# Mutating a minibinder against inosose dehydratase

The target is a bacterial inosose dehydratase: MAKKAVQQIMLGTVTKNEAQALETLKQIKAAGYDGIELNGFMIRPTSFLVRIMTKAGGMPVGKGGRFDWKKLLDEAGLCCVSIHEDLGTIQREPETVIAEAEKFGTDKIVITGMYRFDYSDKAAVGKLTEDLNHSGELLKNSGIQLLYHNHNCEFRKVAPGKTAYDMIIEETNPKYVNFELDSYWPTEAGVSAITLMKKLGGRMKLYHINDRGTKVSGPSMTPILKSDSMELGYGNMNLEELIKQALDVDVDAVILESHKNWAEKSPVKSLQLSAEFLKKYM

The starting binder has this sequence: SSKELNEYEDMVNEFAHIFSDEEMREVMRKTAKELISLIESGEDPDIARKSLKVAKVIKKDFGFKKEDLQ

The two are predicted to dock like this:
Amino acid sequence: MAKKAVQQIMLGTVTKNEAQALETLKQIKAAGYDGIELNGFMIRPTSFLVRIMTKAGGMPVGKGGRFDWKKLLDEAGLCCVSIHEDLGTIQREPETVIAEAEKFGTDKIVITGMYRFDYSDKAAVGKLTEDLNHSGELLKNSGIQLLYHNHNCEFRKVAPGKTAYDMIIEETNPKYVNFELDSYWPTEAGVSAITLMKKLGGRMKLYHINDRGTKVSGPSMTPILKSDSMELGYGNMNLEELIKQALDVDVDAVILESHKNWAEKSPVKSLQLSAEFLKKYM
Amino acid sequence: SSKELNEYEDMVNEFAHIFSDEEMREVMRKTAKELISLIESGEDPDIARKSLKVAKVIKKDFGFKKEDLQ
Repeated sequence: MAKKAVQQIMLGTVTKNEAQALETLKQIKAAGYDGIELNGFMIRPTSFLVRIMTKAGGMPVGKGGRFDWKKLLDEAGLCCVSIHEDLGTIQREPETVIAEAEKFGTDKIVITGMYRFDYSDKAAVGKLTEDLNHSGELLKNSGIQLLYHNHNCEFRKVAPGKTAYDMIIEETNPKYVNFELDSYWPTEAGVSAITLMKKLGGRMKLYHINDRGTKVSGPSMTPILKSDSMELGYGNMNLEELIKQALDVDVDAVILESHKNWAEKSPVKSLQLSAEFLKKYM
Repeated sequence: SSKELNEYEDMVNEFAHIFSDEEMREVMRKTAKELISLIESGEDPDIARKSLKVAKVIKKDFGFKKEDLQ
């Protein structure tokens, strides 16, 4: 049965010290989640630069990078379902990534896409698929699966009728590279998430879940509203259908990730509300 | 090439799945301002040198002008 998990990136403001981190993890466990998806930059000792950047981003990791996250997870009764890593880190320091995966007891490392990358450039995407295959083969030798996590940029066209995402699927070897599908970003881009799930089939190893709708209360100035992230079941996505498909292909985990518009401006309240939805279907 | 530039690129890539272009620009503006502060303090020559290197790349990548970083 697939695990229910939370992406660590949601928790930056509520894991500022070790006592708060443990309390937050206990609340996640009490809400019915089984695990956490970690980020490499949030669990490693950090340089002055990383501390400056993460503080500027509202996710200070200075003290967080010094915590014994393995001990905290064990004390809260939560497992690590996967670890997000940057492709560059995997290429330069594969032994660090492998050691982290072994320490946390996961066999899944996830890459989240490329910054300043032209996903409409067929040659660039081709190079990316070569790099993914190479890194995936390297990690496979240590029993680790490399997964690719999408956003909306992959749905840019590299050729008529063919997206960058199509090309990544076609040109990566399922022996070395598989997928963490995010359904929010395709939906935002006008792409059918259920169609993508069916195309991936058993190559979808993890599922990132979020919902999408509007939070305007009362009258609006115009009938045109911006949609955004919502707690699960409070938006308009057919999440029951998506969860069913993810379970049908035996994903290892369904992982909550949202970045804003949290109920009461609280990531803990938000994940608690979303847990009530997840309980209905898994 | 350098450790700090590799760290910068890696962190920008991690942030890219979280932040819109506008949000990323503001995060990088705050980052550049702090790096400039470290350069100007001069308390640690090694940190100042690394900060200068990264601040130059941030200014280029995001097209910041002097007034953006005041």

All structures and mutational effects described here are computational predictions, not measurements.

## The surfaces around the target's Gly57, Tyr115 and Phe41

The first design carries Val27Ile. In the binder's helix 2, Val27 rests against the target's Ala56 and Gly57. Predicted binding is essentially unchanged, so the starting design remains the incumbent, the best so far. Isoleucine meets the same residues, and its extra carbon apparently finds nothing useful to cover.

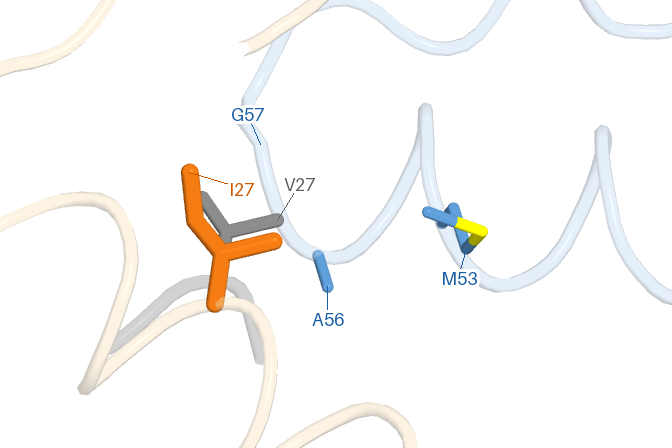
Val27Ile beside the target's Met53, Ala56 and Gly57, with the old side chain in gray, the new one in orange and target residues in blue. Only one of the repeated predictions is pictured each time, with dashes for its possible hydrogen bonds; the text follows the consensus of the predictions, so the two can differ.

Next comes Val12Ser + Ser20Asp. Val12, in helix 1, lies against the target's Tyr115, while Ser20 sits in a binder loop with no lasting target contact. This design is a better predicted binder and becomes the incumbent. Ser12 still touches Tyr115, Asp20 makes no steady contact, and the binder's Phe62 loses touch with Tyr115. The contacts do not explain the gain, which could come from either mutation.

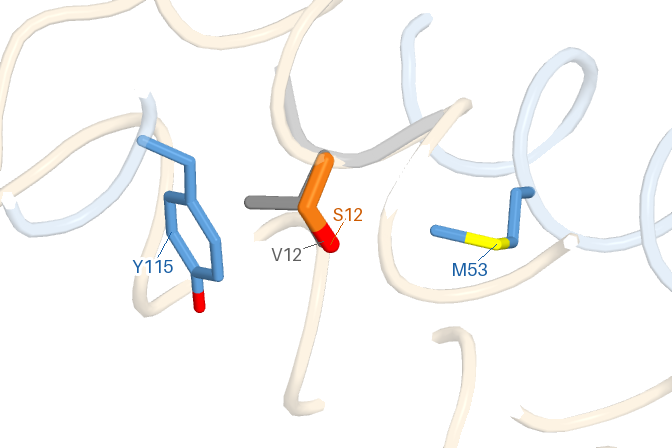
Val12Ser with the target's Met53 and Tyr115.

Glu14Gln + Val54Ile changes a helix 1 residue that leans on the target's Phe41 and a helix 3 residue that meets its Leu49. The modelled interaction gets stronger, and both mutations are carried forward. Each new side chain keeps its partner, and the binder's Glu9 gains a salt bridge to the target's Arg116. Glutamine removes a negative charge near the target's Asp86, while isoleucine offers Leu49 more nonpolar surface; either could help.

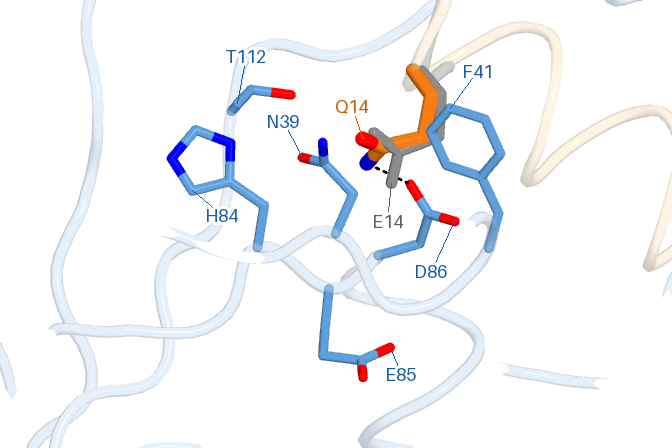
Glu14Gln among the target's Phe41, His84, Glu85 and Asp86.

## The target's His151 pocket and the binder's helix 3

In His17Ser + Met24Gly, both side chains shrink. The binder's His17 nestles among the target's Thr112, His149, His151 and Glu257, hydrogen bonding to His151 and Glu257; Met24, in helix 2, touches the target's Tyr115. Predicted binding is weaker. Ser17 retains only the Thr112 contact and a backbone hydrogen bond to His151, and Gly24 has no steady partner. Emptying the pocket is a plausible cost, but glycine also tends to destabilize helices.

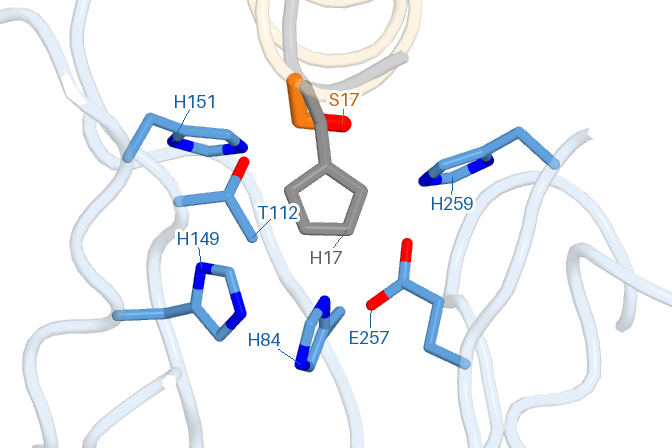
His17Ser amid the target's Thr112, His149, His151 and Glu257.

Asp61Ile alters a helix 3 residue that forms a salt bridge with the target's Arg116 and a hydrogen bond with its Tyr115. The mutation is computed to be strongly unfavorable. Isoleucine still touches Arg116 but can make neither polar interaction, and several contacts near the start of binder helix 1 also disappear. With only one residue changed, this is good evidence that aspartate suits the position, probably by complementing the arginine's charge.

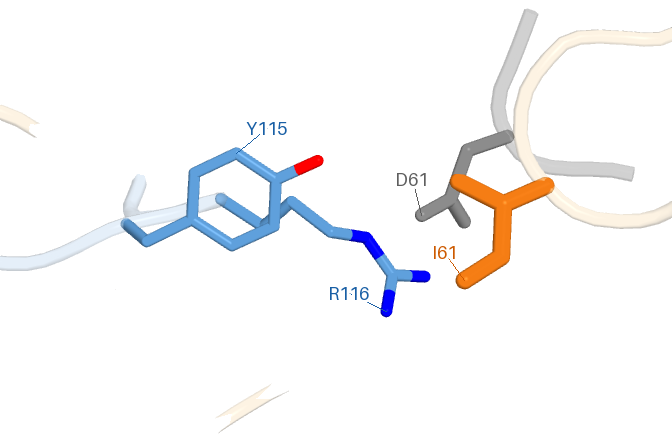
Asp61Ile beside the target's Tyr115 and Arg116.

The following design, Glu34Asp + Ile54Thr, involves the binder's contacts with a hydrophobic target helix: Glu34 lies on Ile52, and Ile54 on Leu49. It is a poorer predicted binder than the incumbent. The shorter Asp34 only grazes Ile52, while Thr54 still reaches Leu49 but brings a hydroxyl to a greasy surface. Both changes may reduce nonpolar burial.

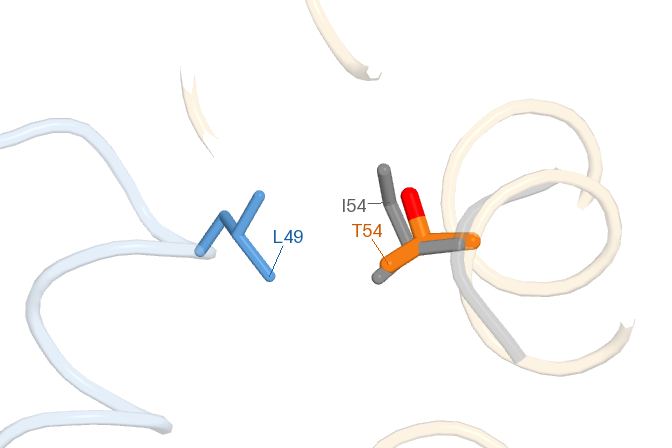
Ile54Thr next to the target's Leu49.

## Along the binder's helix 1 and the adjoining loop

Ile18Val + Phe19Ile trims neighboring hydrophobic residues. At the end of helix 1, Ile18 touches the target's Ile9, Met59 and His259; in the loop, Phe19 covers the target's Gly57 and Met59. Predicted binding is much weaker. Val18 no longer reaches Met59, Ile19 has no stable contact, and the salt bridge from the binder's Glu23 to the target's Lys260 vanishes. Uncovering Met59 is a likely cause, though the two mutations cannot be separated.

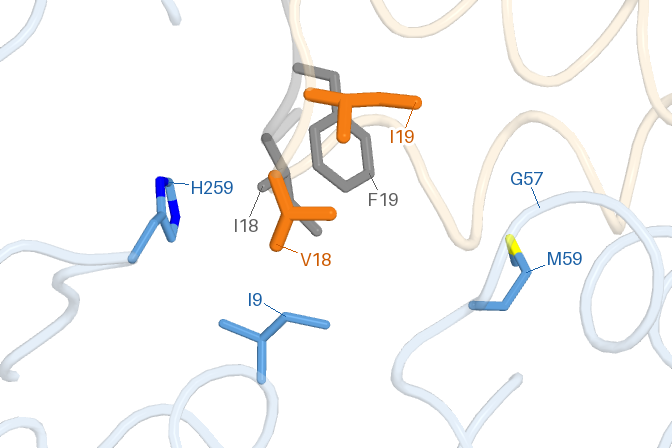
Ile18Val and Phe19Ile with the target's Ile9, Gly57, Met59 and His259.

Met11Leu + His17Phe pairs a change at Met11, which sits against the target's Phe41, Val50 and Met53, with another at the pocket histidine. The modelled interaction gets weaker. Leu11 keeps the same neighbors, and Phe17 even extends its reach to the target's Gln7, Ile9 and His84. However, a phenyl ring cannot make histidine's side-chain hydrogen bonds to His151 and Glu257. Extra packing may be a poor trade in so polar a pocket, although leucine could also contribute.

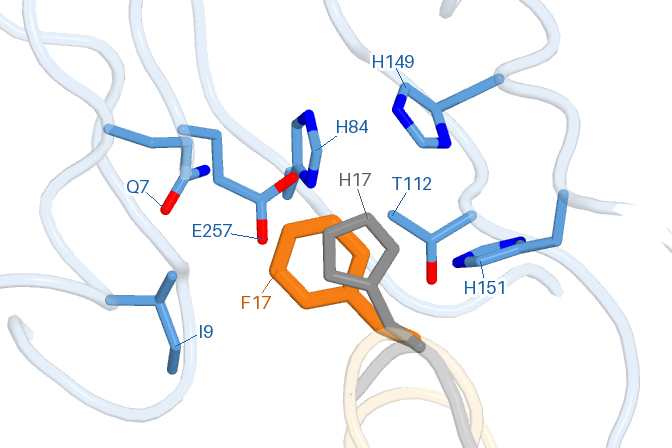
His17Phe surrounded by the target's Gln7, Ile9, His84, His151 and Glu257.

In Asn6Pro + Ser51Ala, the original Asn6 touches the target's Arg92 from early in helix 1, and Ser51 just brushes the target's Phe48 from helix 3. The result is a far poorer predicted binder. Both contacts persist, and the loss of the binder's Glu9 salt bridge to Arg116 hardly explains so large a drop. Proline lacks a backbone amide hydrogen and may distort the helix, but it is not tested alone.

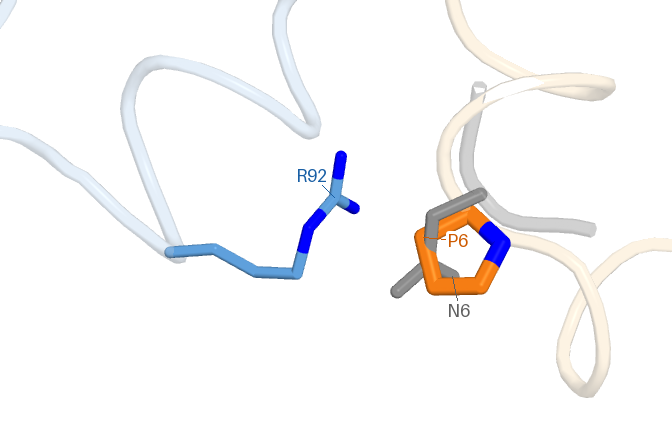
Asn6Pro beside the target's Arg92.

Gln14Glu + Asp20Ser restores two starting residues, replacing the glutamine against the target's Phe41 and the loop aspartate that has no steady partner. Together they are computed to be unfavorable, so the incumbent stands. Glu14 keeps Phe41 but puts negative charge close to the target's Asp86, and the binder's His17 loses part of its pocket network. Repulsion would fit the earlier gain with Gln14, although position 14 never changes alone.

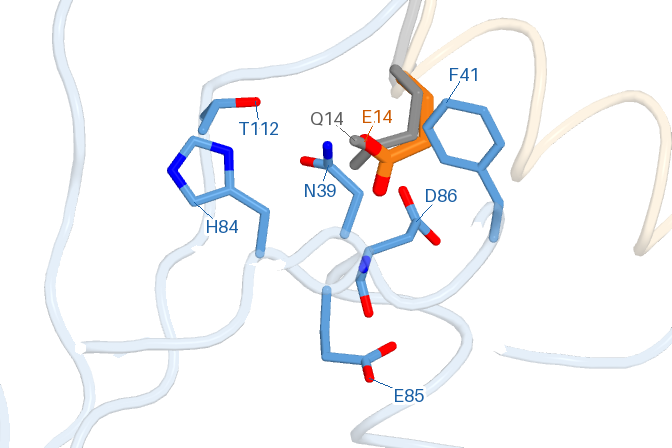
Gln14Glu near the target's Phe41, Glu85 and Asp86.

## The region around the target's Asp86, Arg92 and Tyr115

Asn13Glu replaces a helix 1 residue that hydrogen bonds to the backbone of the target's Tyr115. Predicted binding is stronger, and this design takes over as the incumbent. Glu13 lies against the target's Asp86 and hydrogen bonds to the backbone of its Leu87 instead. The longer side chain seems to find an anchor that outweighs the nearby like charge. Judging a mutation by charge alone can therefore mislead.

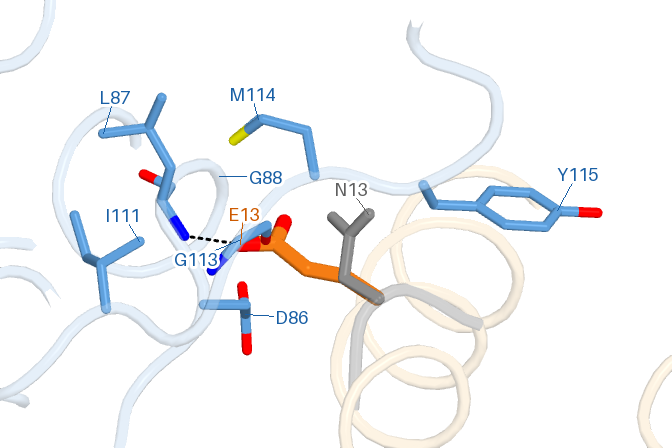
Asn13Glu with the target's Asp86, Leu87, Gly88 and Tyr115.

Asn6Asp + Asp61Glu changes the binder residues that face the target's Arg92 and Arg116, respectively; Asp61 holds the latter in a salt bridge. The modelled interaction gets far weaker. No reliable bound arrangement emerges, so the new contacts cannot be read. An acid opposite each arginine looks reasonable on paper, but side-chain length or local geometry may matter as much as charge, and either mutation could be responsible.

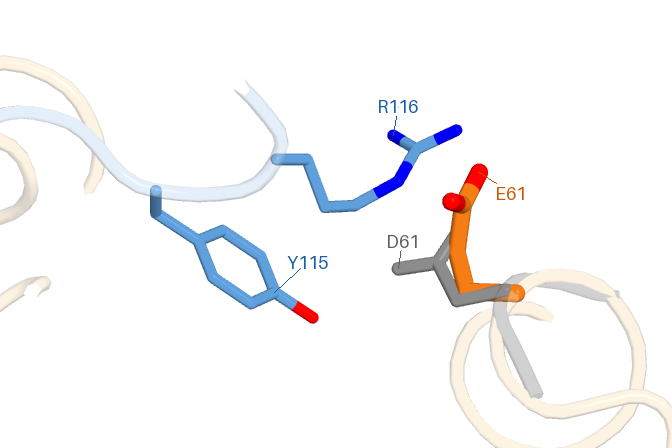
Asp61Glu, laid onto the earlier design's pose, with the target's Tyr115 and Arg116.

Glu7Ala + Leu35Ile comes next. In helix 1, Glu7 hydrogen bonds to the target's Ser47; in helix 2, Leu35 skims the target's Phe48, Leu49 and Ile52. This pair is computed to be highly unfavorable. Ala7 cannot make the side-chain hydrogen bond, Ile35 only brushes Leu49 and Ile52, and the binder's Lys50 loses Phe48. The missing polar anchor may matter, as may the fit of a beta-branched residue within the binder's helices.

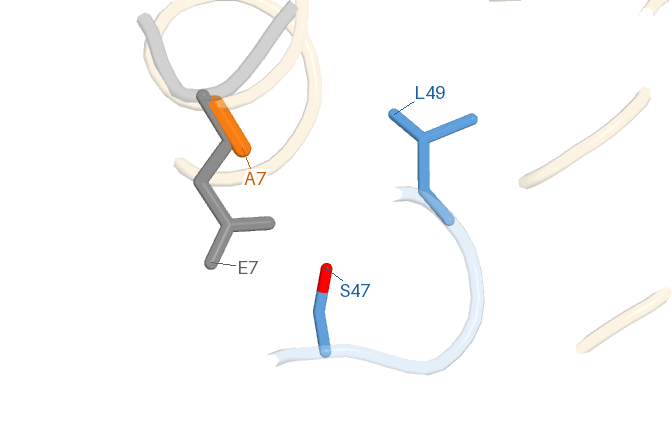
Glu7Ala near the target's Ser47 and Leu49.

Asp10Lys + Glu23Lys reverses two binder charges. Asp10, though close to the target's Asp86, hydrogen bonds to its Thr89 and forms a salt bridge with its Arg92; Glu23 pairs with the target's Lys260. Predicted binding falls sharply. Lys10 keeps only the Asp86 contact, Lys23 has no lasting partner, and the binder's Glu13 loses its bond to Leu87. Breaking both salt bridges probably costs more than removing the repulsion from Asp86 returns.

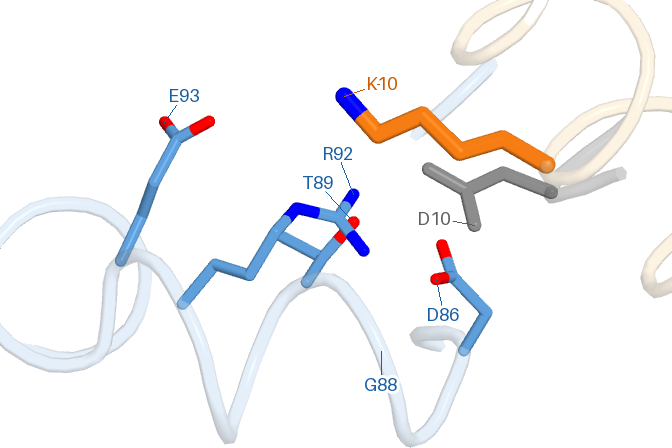
Asp10Lys among the target's Asp86, Thr89, Arg92 and Glu93.

His17Tyr + Leu35Met revisits the binder's pocket histidine and the leucine lightly touching the target's Phe48, Leu49 and Ile52. The design is a much poorer predicted binder. Met35 settles against Phe48 and Ile52, while Tyr17 adds a contact with the target's His84 and a hydrogen bond to its His208. Yet the side-chain hydrogen bonds to His151 and Glu257 are gone. Serine, phenylalanine and tyrosine all lack them, which suggests they matter, though each came with a second mutation.

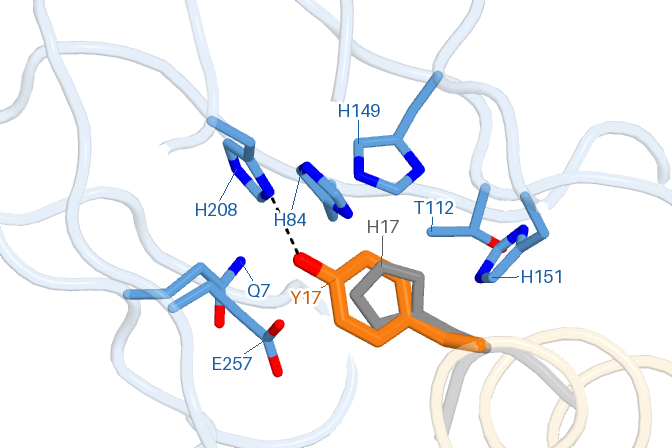
His17Tyr amid the target's His84, His151, His208 and Glu257.

Ala16Gln enlarges a small helix 1 residue that sits against the target's Tyr115. The modelled interaction becomes much weaker, and the binder has no dependable placement on the target. There are no new contacts to interpret, but a likely explanation is that alanine lets the helix approach closely where glutamine has no room.

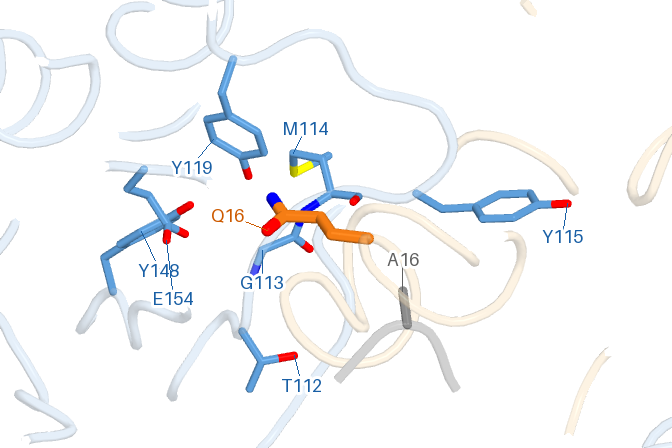
Ala16Gln, laid onto the earlier design's pose, near the target's Gly113, Met114 and Tyr115.

## The complete interface

The best design overall carries Val12Ser + Asn13Glu + Glu14Gln + Ser20Asp + Val54Ile. It is a far better predicted binder than the starting design, and its interface is modelled with confidence.

Its sequence is: SSKELNEYEDMSEQFAHIFDDEEMREVMRKTAKELISLIESGEDPDIARKSLKIAKVIKKDFGFKKEDLQ

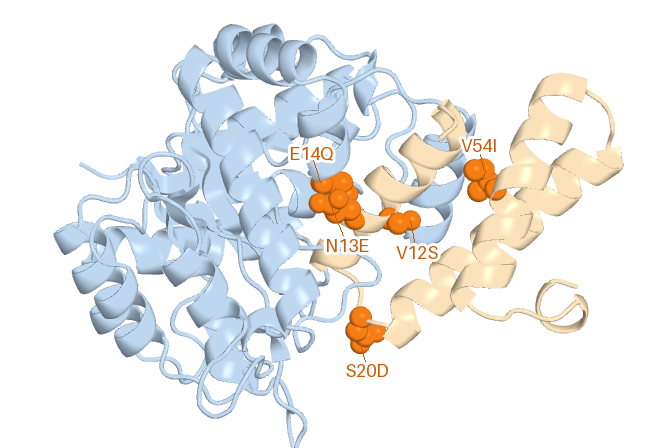
The whole final complex, with the target in pale blue, the binder in pale orange and side chains that differ from the start as orange spheres.

The predictions favor a binder whose helix 1 carries much of the interface. Single mutations give the clearest guidance: glutamate at binder position 13 to reach the backbone of the target's Leu87, a small residue at 16 against Tyr115, and, in helix 3, aspartate at 61 opposite Arg116. Position 27 accepts valine or isoleucine.

Paired mutations point, less certainly, to histidine at 17 for the polar pocket, neutral glutamine at 14, and acids at 7, 10 and 23 for the target's Ser47, Arg92 and Lys260. They also favor keeping the binder's Ile18 and Phe19 over the target's Met59, and a hydrophobic residue at 54 against its Leu49. The binder's Met11 and Phe15 cover the nonpolar surface around the target's Met53, although Phe15 is never varied.

By these predictions, the things to avoid are bulk at position 16, reversed charges at the salt bridges, smaller side chains over Met59, proline in helix 1, and larger rings at 17 that add contacts at the expense of histidine's hydrogen bonds.